Scientist: The target is an acyl carrier protein from the FCB group of bacteria, a family that carries growing acyl chains in fatty acid synthesis. The sequence may be a single domain of it: MTEPSQDRVRTGIRDAFRRIAPEVDLESIDPSANLREEADLDSVDALNLIVLLDENLGVEIPESDYDQITTLADMRRYLTARIPGG
The binder is a nanobody, with residues counted straight along the chain rather than by an antibody scheme: EVQLVESGGGLVQPGGSLRLSCAASGRTDSTLGMGWFRQAPGKGRELVASIRLSDDSTYYPDSVEGRFTISRDNAKRMVYLQMNSLRAEDTAVYYCAALGASDKLVGIDYWGQGTQVTVSS

Folding the sequences together gives this model.
Amino acid sequence: MTEPSQDRVRTGIRDAFRRIAPEVDLESIDPSANLREEADLDSVDALNLIVLLDENLGVEIPESDYDQITTLADMRRYLTARIPGG
Amino acid sequence: EVQLVESGGGLVQPGGSLRLSCAASGRTDSTLGMGWFRQAPGKGRELVASIRLSDDSTYYPDSVEGRFTISRDNAKRMVYLQMNSLRAEDTAVYYCAALGASDKLVGIDYWGQGTQVTVSS
Repeated sequence: MTEPSQDRVRTGIRDAFRRIAPEVDLESIDPSANLREEADLDSVDALNLIVLLDENLGVEIPESDYDQITTLADMRRYLTARIPGG
Repeated sequence: EVQLVESGGGLVQPGGSLRLSCAASGRTDSTLGMGWFRQAPGKGRELVASIRLSDDSTYYPDSVEGRFTISRDNAKRMVYLQMNSLRAEDTAVYYCAALGASDKLVGIDYWGQGTQVTVSS
């Protein structure tokens, strides 16, 4: 049950990065480090990533929650907890 | 040092249209993009449109794709949101935001004060 949701989250994040920053290798990113610095994203890139996560996973991320997804590990946790329909 | 002032909000029937404007003043040399956010009662602010100032590329969430269009007029220092086919769930306060080089994941440097949009029959 939890493993399929984690797989959907990982795929959704990967697909979003393929559109925003296809040069980024997510497997090489330290999951606990600042994602914007590790992936060399600017604020517009990051905002567009949030839009694509909603499109891919059905999770609306309000602006007040942006501080909860600053690392890849936090982003995975946040999305896994909120993905609709499990 | 950037000031953002929204206008154009109001009461409109479902299916109607509104055009929101955001007047920017001050120094914008560190601004990378502009966005429109909305906050419905009891909810957080959520993005409804963004534009990258370097190439005018735009992004929209699925909930407004095809109905809302962000645009800008650099000479007038204006950013617009054209909202068509409005629905009751579009009711919210709409905010213009300037995106910059902050150290946050999404660096929102400046917000406007907001303009109310109410879609009601």
How does this starting design sit?

Colleague: First, a caution: every structure and every outcome we discuss comes from a prediction model, and no assay stands behind any of it. In the model, the nanobody covers a greasy patch on the target's helices, ringed by charge. Binder residues Leu47, Leu99 and Val106 all pack against the target's Leu47, and Tyr59 lies on Ile20 and Asn48. At one edge, Arg52 in CDR2 forms salt bridges with the target's Asp42 and Asp45. The CDR3 backbone hydrogen-bonds to the target's Ser43 and Arg36.

Scientist: Take CDR2 first. Does tyrosine 59 to methionine confer improved recognition of the target?

Colleague: Yes, predicted recognition improves, so this mutant becomes the working design. Tyr59 touches the target's Ile20 and Asn48. Met59 keeps Asn48 but swaps Ile20 for Val51 and Leu52. A flexible, greasy side chain probably suits those two hydrophobic residues better than a ring carrying a hydroxyl.

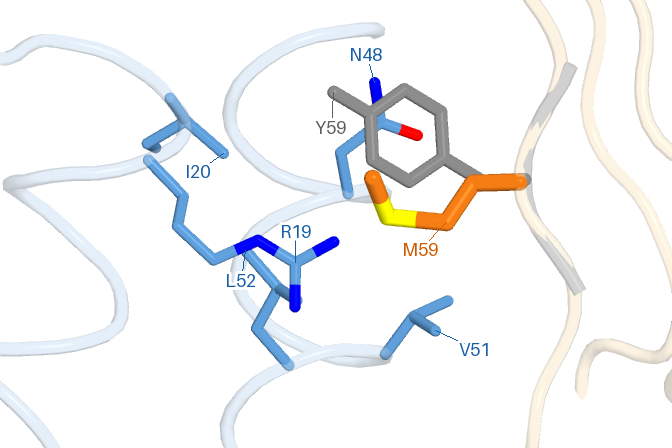
Close-up of tyrosine 59 to methionine, with the old side chain in gray, the new one in orange and the target's Arg19, Ile20, Asn48, Val51 and Leu52 in blue. Each close-up shows one of several predicted models, with close polar atoms joined by dashes; the text counts only contacts that most of the models share.

Scientist: Suppose arginine 52 to isoleucine, also in CDR2, were introduced into the binder. What would happen to its binding?

Colleague: It would probably weaken, and by a large margin, so the working design stays. Arg52 bridges the target's Asp42 and Asp45 and also packs on Val44. With Ile52 the model no longer places the binder with any confidence, so there are no new contacts to read. The likely reason is charge: isoleucine can be greasy near Val44, but it can't answer two acids.

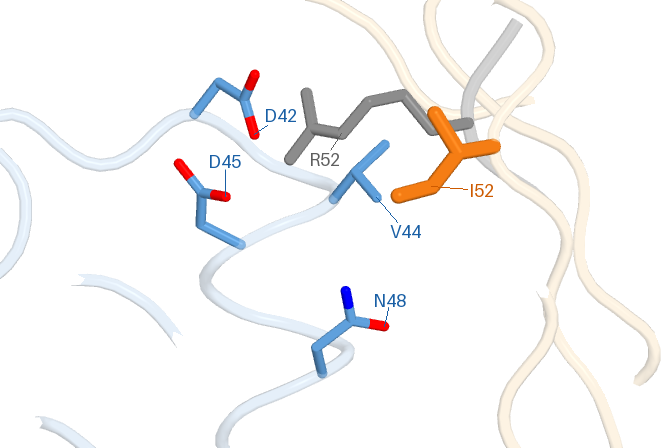
Close-up of arginine 52 to isoleucine, with the target's Asp42, Val44, Asp45 and Asn48.

Scientist: I'm curious whether a triple mutant is predicted to hold the target more firmly than the working design does: serine 50 to aspartate and arginine 52 to tyrosine in CDR2, with glycine 100 to asparagine in CDR3.

Colleague: No, far less firmly, by the prediction, and it is set aside. Before the changes, Ser50 hydrogen-bonds to the target's Asn48, Arg52 holds the two aspartates, and the backbone of Gly100 hydrogen-bonds to Ser43. Afterwards the placement is too uncertain to interpret. Swapping a positive charge for a neutral ring while adding an acid near an acidic edge probably hurts, but the three changes can't be separated here.

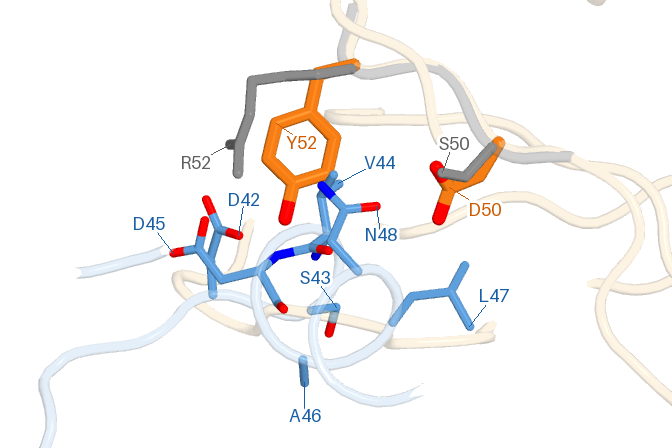
Close-up of serine 50 to aspartate and arginine 52 to tyrosine, laid onto the earlier design's pose, with the target's Asp42, Ser43, Val44, Asp45, Ala46, Leu47 and Asn48.

Scientist: Does glycine 33 to serine, in CDR1, confer improved recognition of the target?

Colleague: No, predicted recognition worsens badly, and the working design is kept. Gly33 only grazes the target's Val44, while Ser33 packs against it. Elsewhere, Leu105 picks up Thr70 and the backbone hydrogen bond from Gly107 to Ser43 disappears. That is a modest exchange for so large a drop, and the contacts don't really explain it.

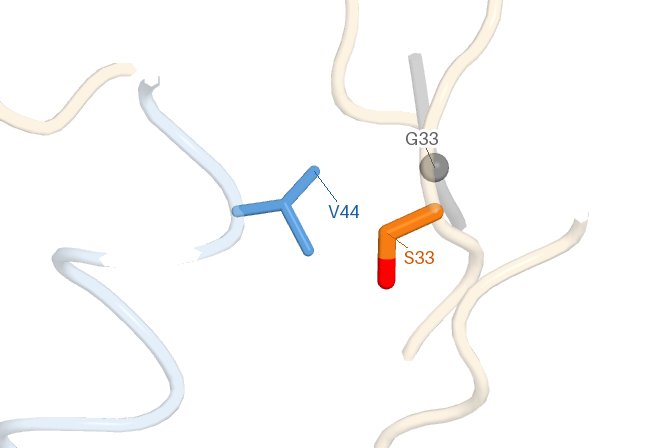
Close-up of glycine 33 to serine, with the target's Val44.

Scientist: Suppose leucine 32 to isoleucine in CDR1, arginine 52 to phenylalanine in CDR2 and valine 106 to alanine in CDR3 were introduced together. What would happen to binding?

Colleague: It would be expected to weaken greatly, so this mutant isn't carried forward. Ile32 keeps the target's Asp42 and adds Val44. Phe52 keeps Val44 but loses both salt bridges. Ala106 holds on to Tyr66 but lets go of Ala46 and Leu47, and the Gly107 backbone bond to Ser43 goes too. Lost charge pairing and a smaller greasy side chain could both contribute, in shares we can't assign.

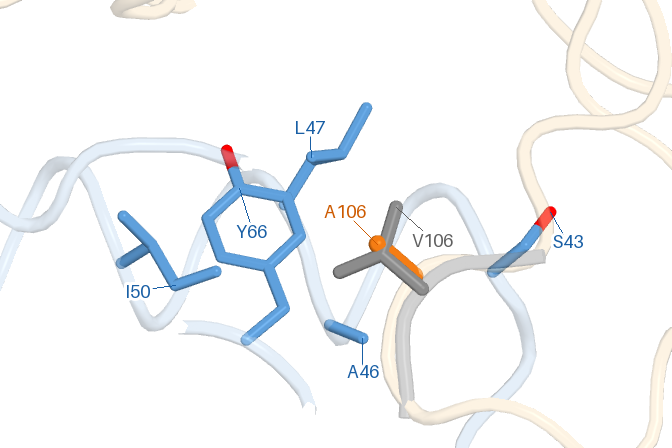
Close-up of valine 106 to alanine, with the target's Ser43, Ala46, Leu47, Ile50 and Tyr66.

Scientist: Arginine 52 to lysine would at least keep the charge. I'm curious whether it is predicted to grip the target more firmly than the working design does, when joined by leucine 105 to glutamate and isoleucine 108 to arginine in CDR3.

Colleague: No, much less firmly in the model, and the working design stands. Leu105 packs on the target's Arg36, Ala46 and Ile69, and its backbone hydrogen-bonds to Arg36. Ile108 makes only marginal contact with Glu63 and Tyr66. The mutant has no reliable placement. Putting charged side chains beside a greasy surface may be costly, but this trio says nothing firm about lysine 52 by itself.

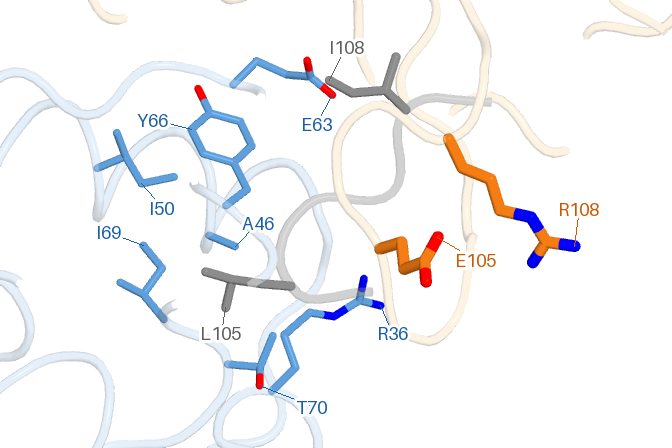
Close-up of leucine 105 to glutamate and isoleucine 108 to arginine, laid onto the earlier design's pose, with the target's Arg36, Ala46, Ile50, Glu63, Tyr66, Ile69 and Thr70.

Scientist: Does leucine 99 to arginine, in CDR3, confer improved recognition of the target?

Colleague: No, predicted recognition worsens severely, and the change is dropped. Leu99 packs on the target's Val44 and Leu47. Arg99 keeps Leu47 and touches Ser43, but loses Val44 and brings its positive charge close to the target's Arg36. Repulsion between those two is a plausible cause. Binder Arg45 does gain a salt bridge with Glu63, yet Leu32 loses Asp42 and Phe37 loses Leu47.

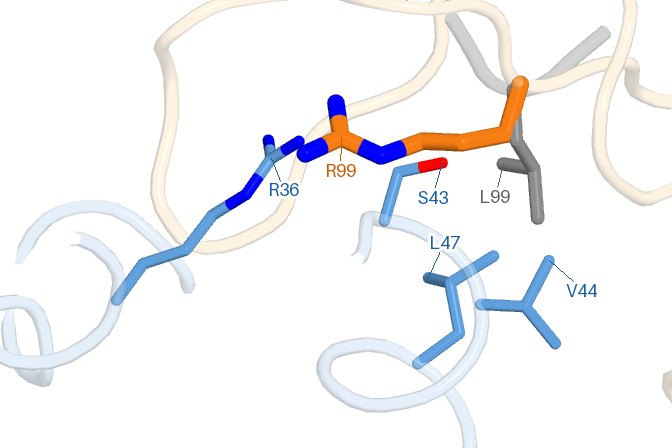
Close-up of leucine 99 to arginine, with the target's Arg36, Ser43, Val44 and Leu47.

Scientist: Suppose leucine 105 to serine, also in CDR3, were introduced into the binder. What would happen to its binding?

Colleague: Probably little change at all, according to the model, so the working design remains as it is. Ser105 keeps the backbone hydrogen bond to the target's Arg36 but gives up the packing on Arg36, Ala46 and Ile69. The backbone bonds from Ser102 to Arg36 and from Gly107 to Ser43 vanish as well. Leu105's greasy contacts therefore seem to contribute little.

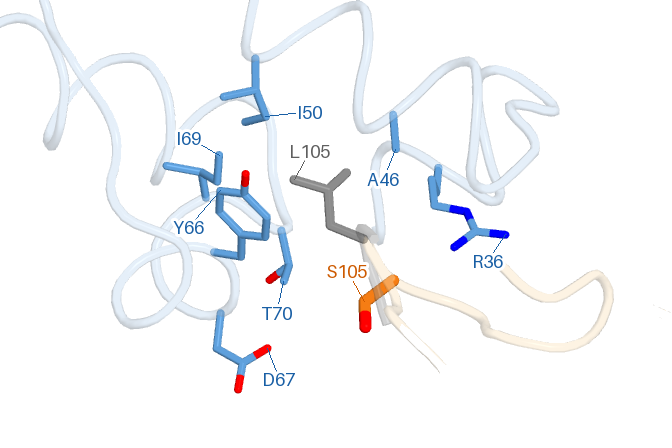
Close-up of leucine 105 to serine, with the target's Arg36, Ala46, Ile50, Tyr66, Asp67, Ile69 and Thr70.

Scientist: I'm curious whether serine 50 to glycine, in CDR2, is predicted to hold the target more firmly than the working design does.

Colleague: Yes, more firmly, the model predicts, and this becomes the new working design, with Met59 still in place. Ser50 hydrogen-bonds to the target's Asn48, whereas Gly50 merely brushes Leu47. Met59 gains Leu47 but loses Leu52, and Phe37 loses Leu47. On paper that looks like a loss, so the contacts don't account for the gain. They suggest only that the serine's hydrogen bond is dispensable.

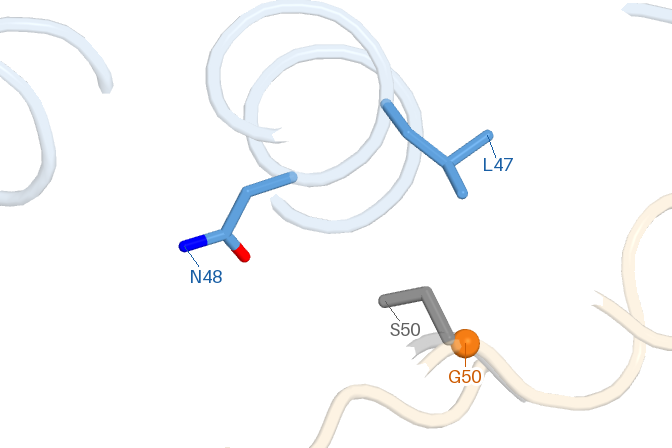
Close-up of serine 50 to glycine, with the target's Leu47 and Asn48.

Scientist: Does leucine 99 to serine confer improved recognition of the target?

Colleague: No, predicted recognition worsens, again by a lot, so Leu99 stays. In the current design Leu99 packs on the target's Leu47. Ser99 trades that for a hydrogen bond to Ser43, while the Gly107 backbone bond to Ser43 is lost. A small polar side chain probably can't replace the greasy contact in this setting.

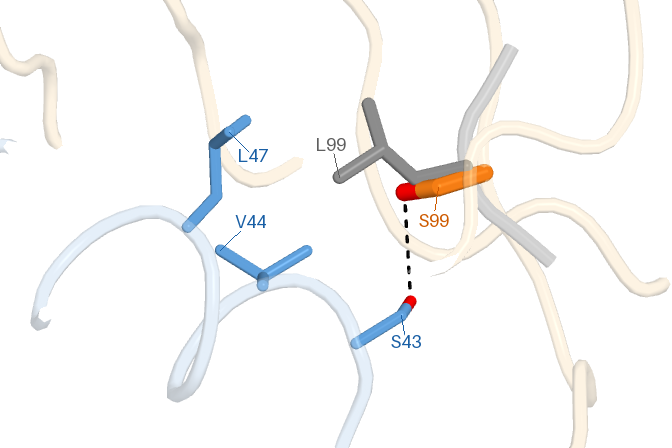
Close-up of leucine 99 to serine, with the target's Ser43, Val44 and Leu47.

Scientist: Suppose methionine 59 to leucine, greasy for greasy, were introduced into the binder. What would happen to its binding?

Colleague: It would probably weaken, plainly though not drastically, and Met59 is kept. Methionine packs on the target's Leu47, Asn48 and Val51, and leucine holds only the first two. Its shorter, branched side chain may simply not reach Val51. A new backbone hydrogen bond from Asp103 to Asn34 doesn't rescue the prediction.

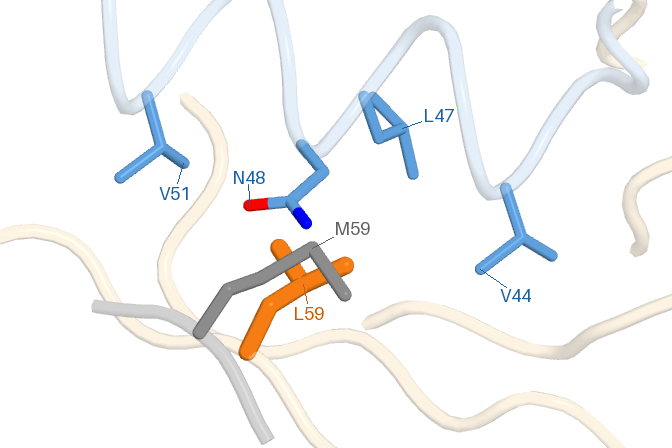
Close-up of methionine 59 to leucine, with the target's Val44, Leu47, Asn48 and Val51.

Scientist: I'm curious whether leucine 32 to threonine, in CDR1, is predicted to grip the target more firmly than the working design does.

Colleague: No, less firmly, in the model's estimate, so Leu32 stays. Leucine packs against the target's Asp42, while Thr32 loses that and only skims Val44. The backbone bond from Leu105 to Arg36 goes too. The likeliest reason is that threonine is smaller and offers less surface to pack.

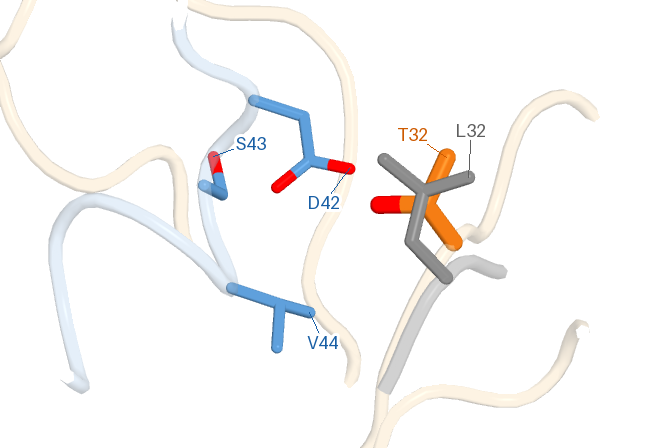
Close-up of leucine 32 to threonine, with the target's Asp42, Ser43 and Val44.

Scientist: Does another triple confer improved recognition of the target: arginine 52 to glutamate in CDR2, with leucine 99 to isoleucine and serine 102 to aspartate in CDR3?

Colleague: No, predicted recognition worsens greatly, and the working design holds. Glu52 hydrogen-bonds to the target's Ser43 and packs on Asp42 and Val44, but its negative charge now sits close to Asp42 where a salt bridge used to be. Ile99 still packs on Leu47, and Asp102 keeps its backbone bond to Arg36. The reversed charge is the natural suspect, though the combination doesn't prove it.

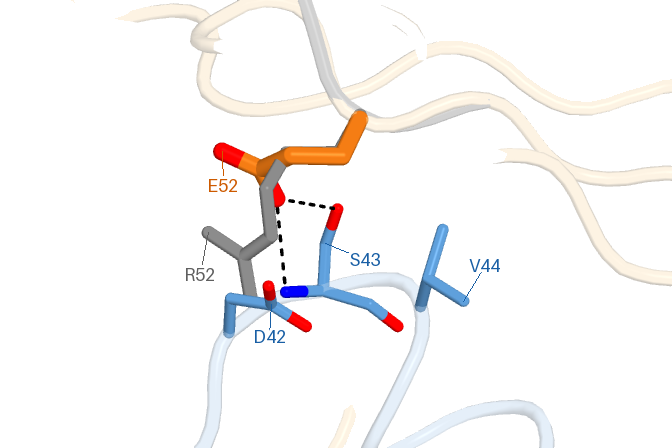
Close-up of arginine 52 to glutamate, with the old binder laid onto the new pose and the target's Asp42, Ser43 and Val44.

Scientist: Suppose arginine 52 to tryptophan were introduced into the binder. What would happen to its binding?

Colleague: It would likely weaken, and heavily, so Arg52 remains. The salt bridges to the target's Asp42 and Asp45 have no counterpart, and the model settles on no dependable placement. A large aromatic side chain offers surface, but not the positive charge those acids appear to need.

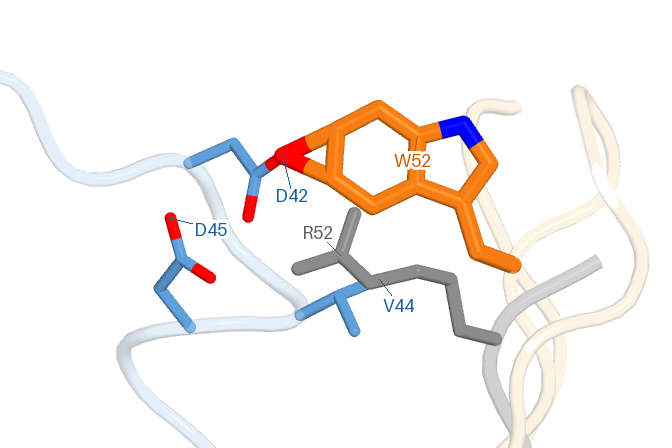
Close-up of arginine 52 to tryptophan, with the target's Asp42, Val44 and Asp45.

Scientist: I'm curious whether glycine 107 to phenylalanine, in CDR3, is predicted to hold the target more firmly than the working design does.

Colleague: No, just about as firmly, by the prediction, so the working design is unchanged. The backbone at 107 keeps its hydrogen bond to the target's Ser43, and the new ring adds no listed contact. The backbone bond from Leu105 to Arg36 drops out. An aromatic side chain that finds nothing to pack on would be expected to add little.

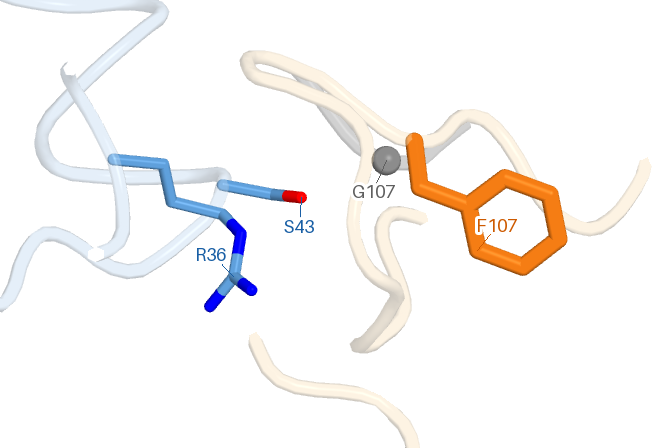
Close-up of glycine 107 to phenylalanine, with the target's Arg36 and Ser43.

Scientist: Suppose glycine 50 to proline in CDR2, with leucine 99 to serine and glycine 107 to tryptophan in CDR3, were introduced together. What would happen to binding?

Colleague: It would likely improve, and this mutant becomes the working design. The binder shifts on the target. Pro50 packs on Leu47 and Val51, and Trp107 covers Arg36, Ala46, Ile50, Tyr66 and Ile69. Ser99 only grazes Ser43, and the backbone bonds from Ser102 and Leu105 to Arg36 are lost. The broad aromatic contact may outweigh those losses, but no single change can claim the gain.

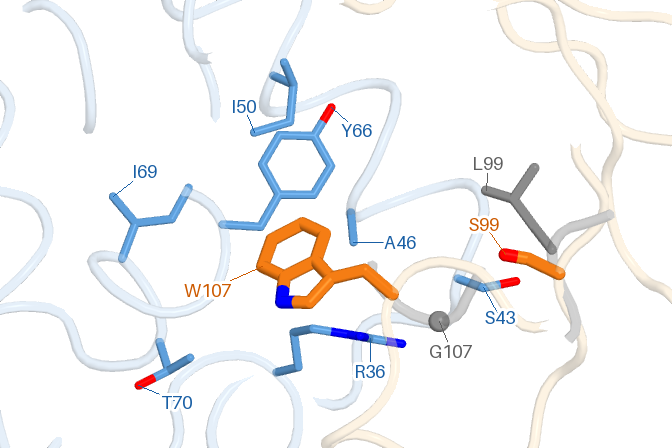
Close-up of leucine 99 to serine and glycine 107 to tryptophan, with the target's Arg36, Ser43, Ala46, Ile50, Tyr66, Ile69 and Thr70.

Scientist: Which design is the overall best, then?

Colleague: That last one, predicted to be far better than the start. It carries Pro50, Met59, Ser99 and Trp107: EVQLVESGGGLVQPGGSLRLSCAASGRTDSTLGMGWFRQAPGKGRELVAPIRLSDDSTMYPDSVEGRFTISRDNAKRMVYLQMNSLRAEDTAVYYCAASGASDKLVWIDYWGQGTQVTVSS

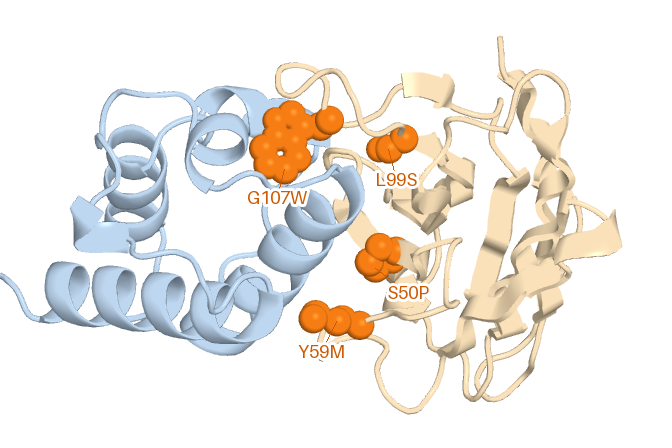
The whole final complex, with the target in pale blue, the binder in pale orange and the side chains that differ from the start as orange spheres.

Scientist: So what does this target want from a binder?

Colleague: The predictions favor a positive charge at 52, facing the target's Asp42 and Asp45. Isoleucine and tryptophan each do far worse there alone, and tyrosine, phenylalanine, lysine and glutamate do so in company, so lysine remains unsettled. Position 59 favors methionine's long, greasy reach over tyrosine or leucine. Position 32 favors leucine over threonine, with isoleucine untested alone.

At 50, a hydrogen bond seems unnecessary: glycine helps, and proline appears in the best combination. At 107, tryptophan comes with broad packing in that same combination, while phenylalanine alone changes little. Position 99 depends on its surroundings, since serine hurts alone yet is tolerated beside Pro50 and Trp107. Position 105 tolerates serine.

As for what to avoid, the predictions warn against losing the positive charge beside Asp42, placing one near Arg36 from position 99, or replacing Gly33 with serine. They also teach caution about counting contacts: the Gly107 backbone bond to Ser43 disappears from poor mutants, but also from one that is predicted to bind about as well.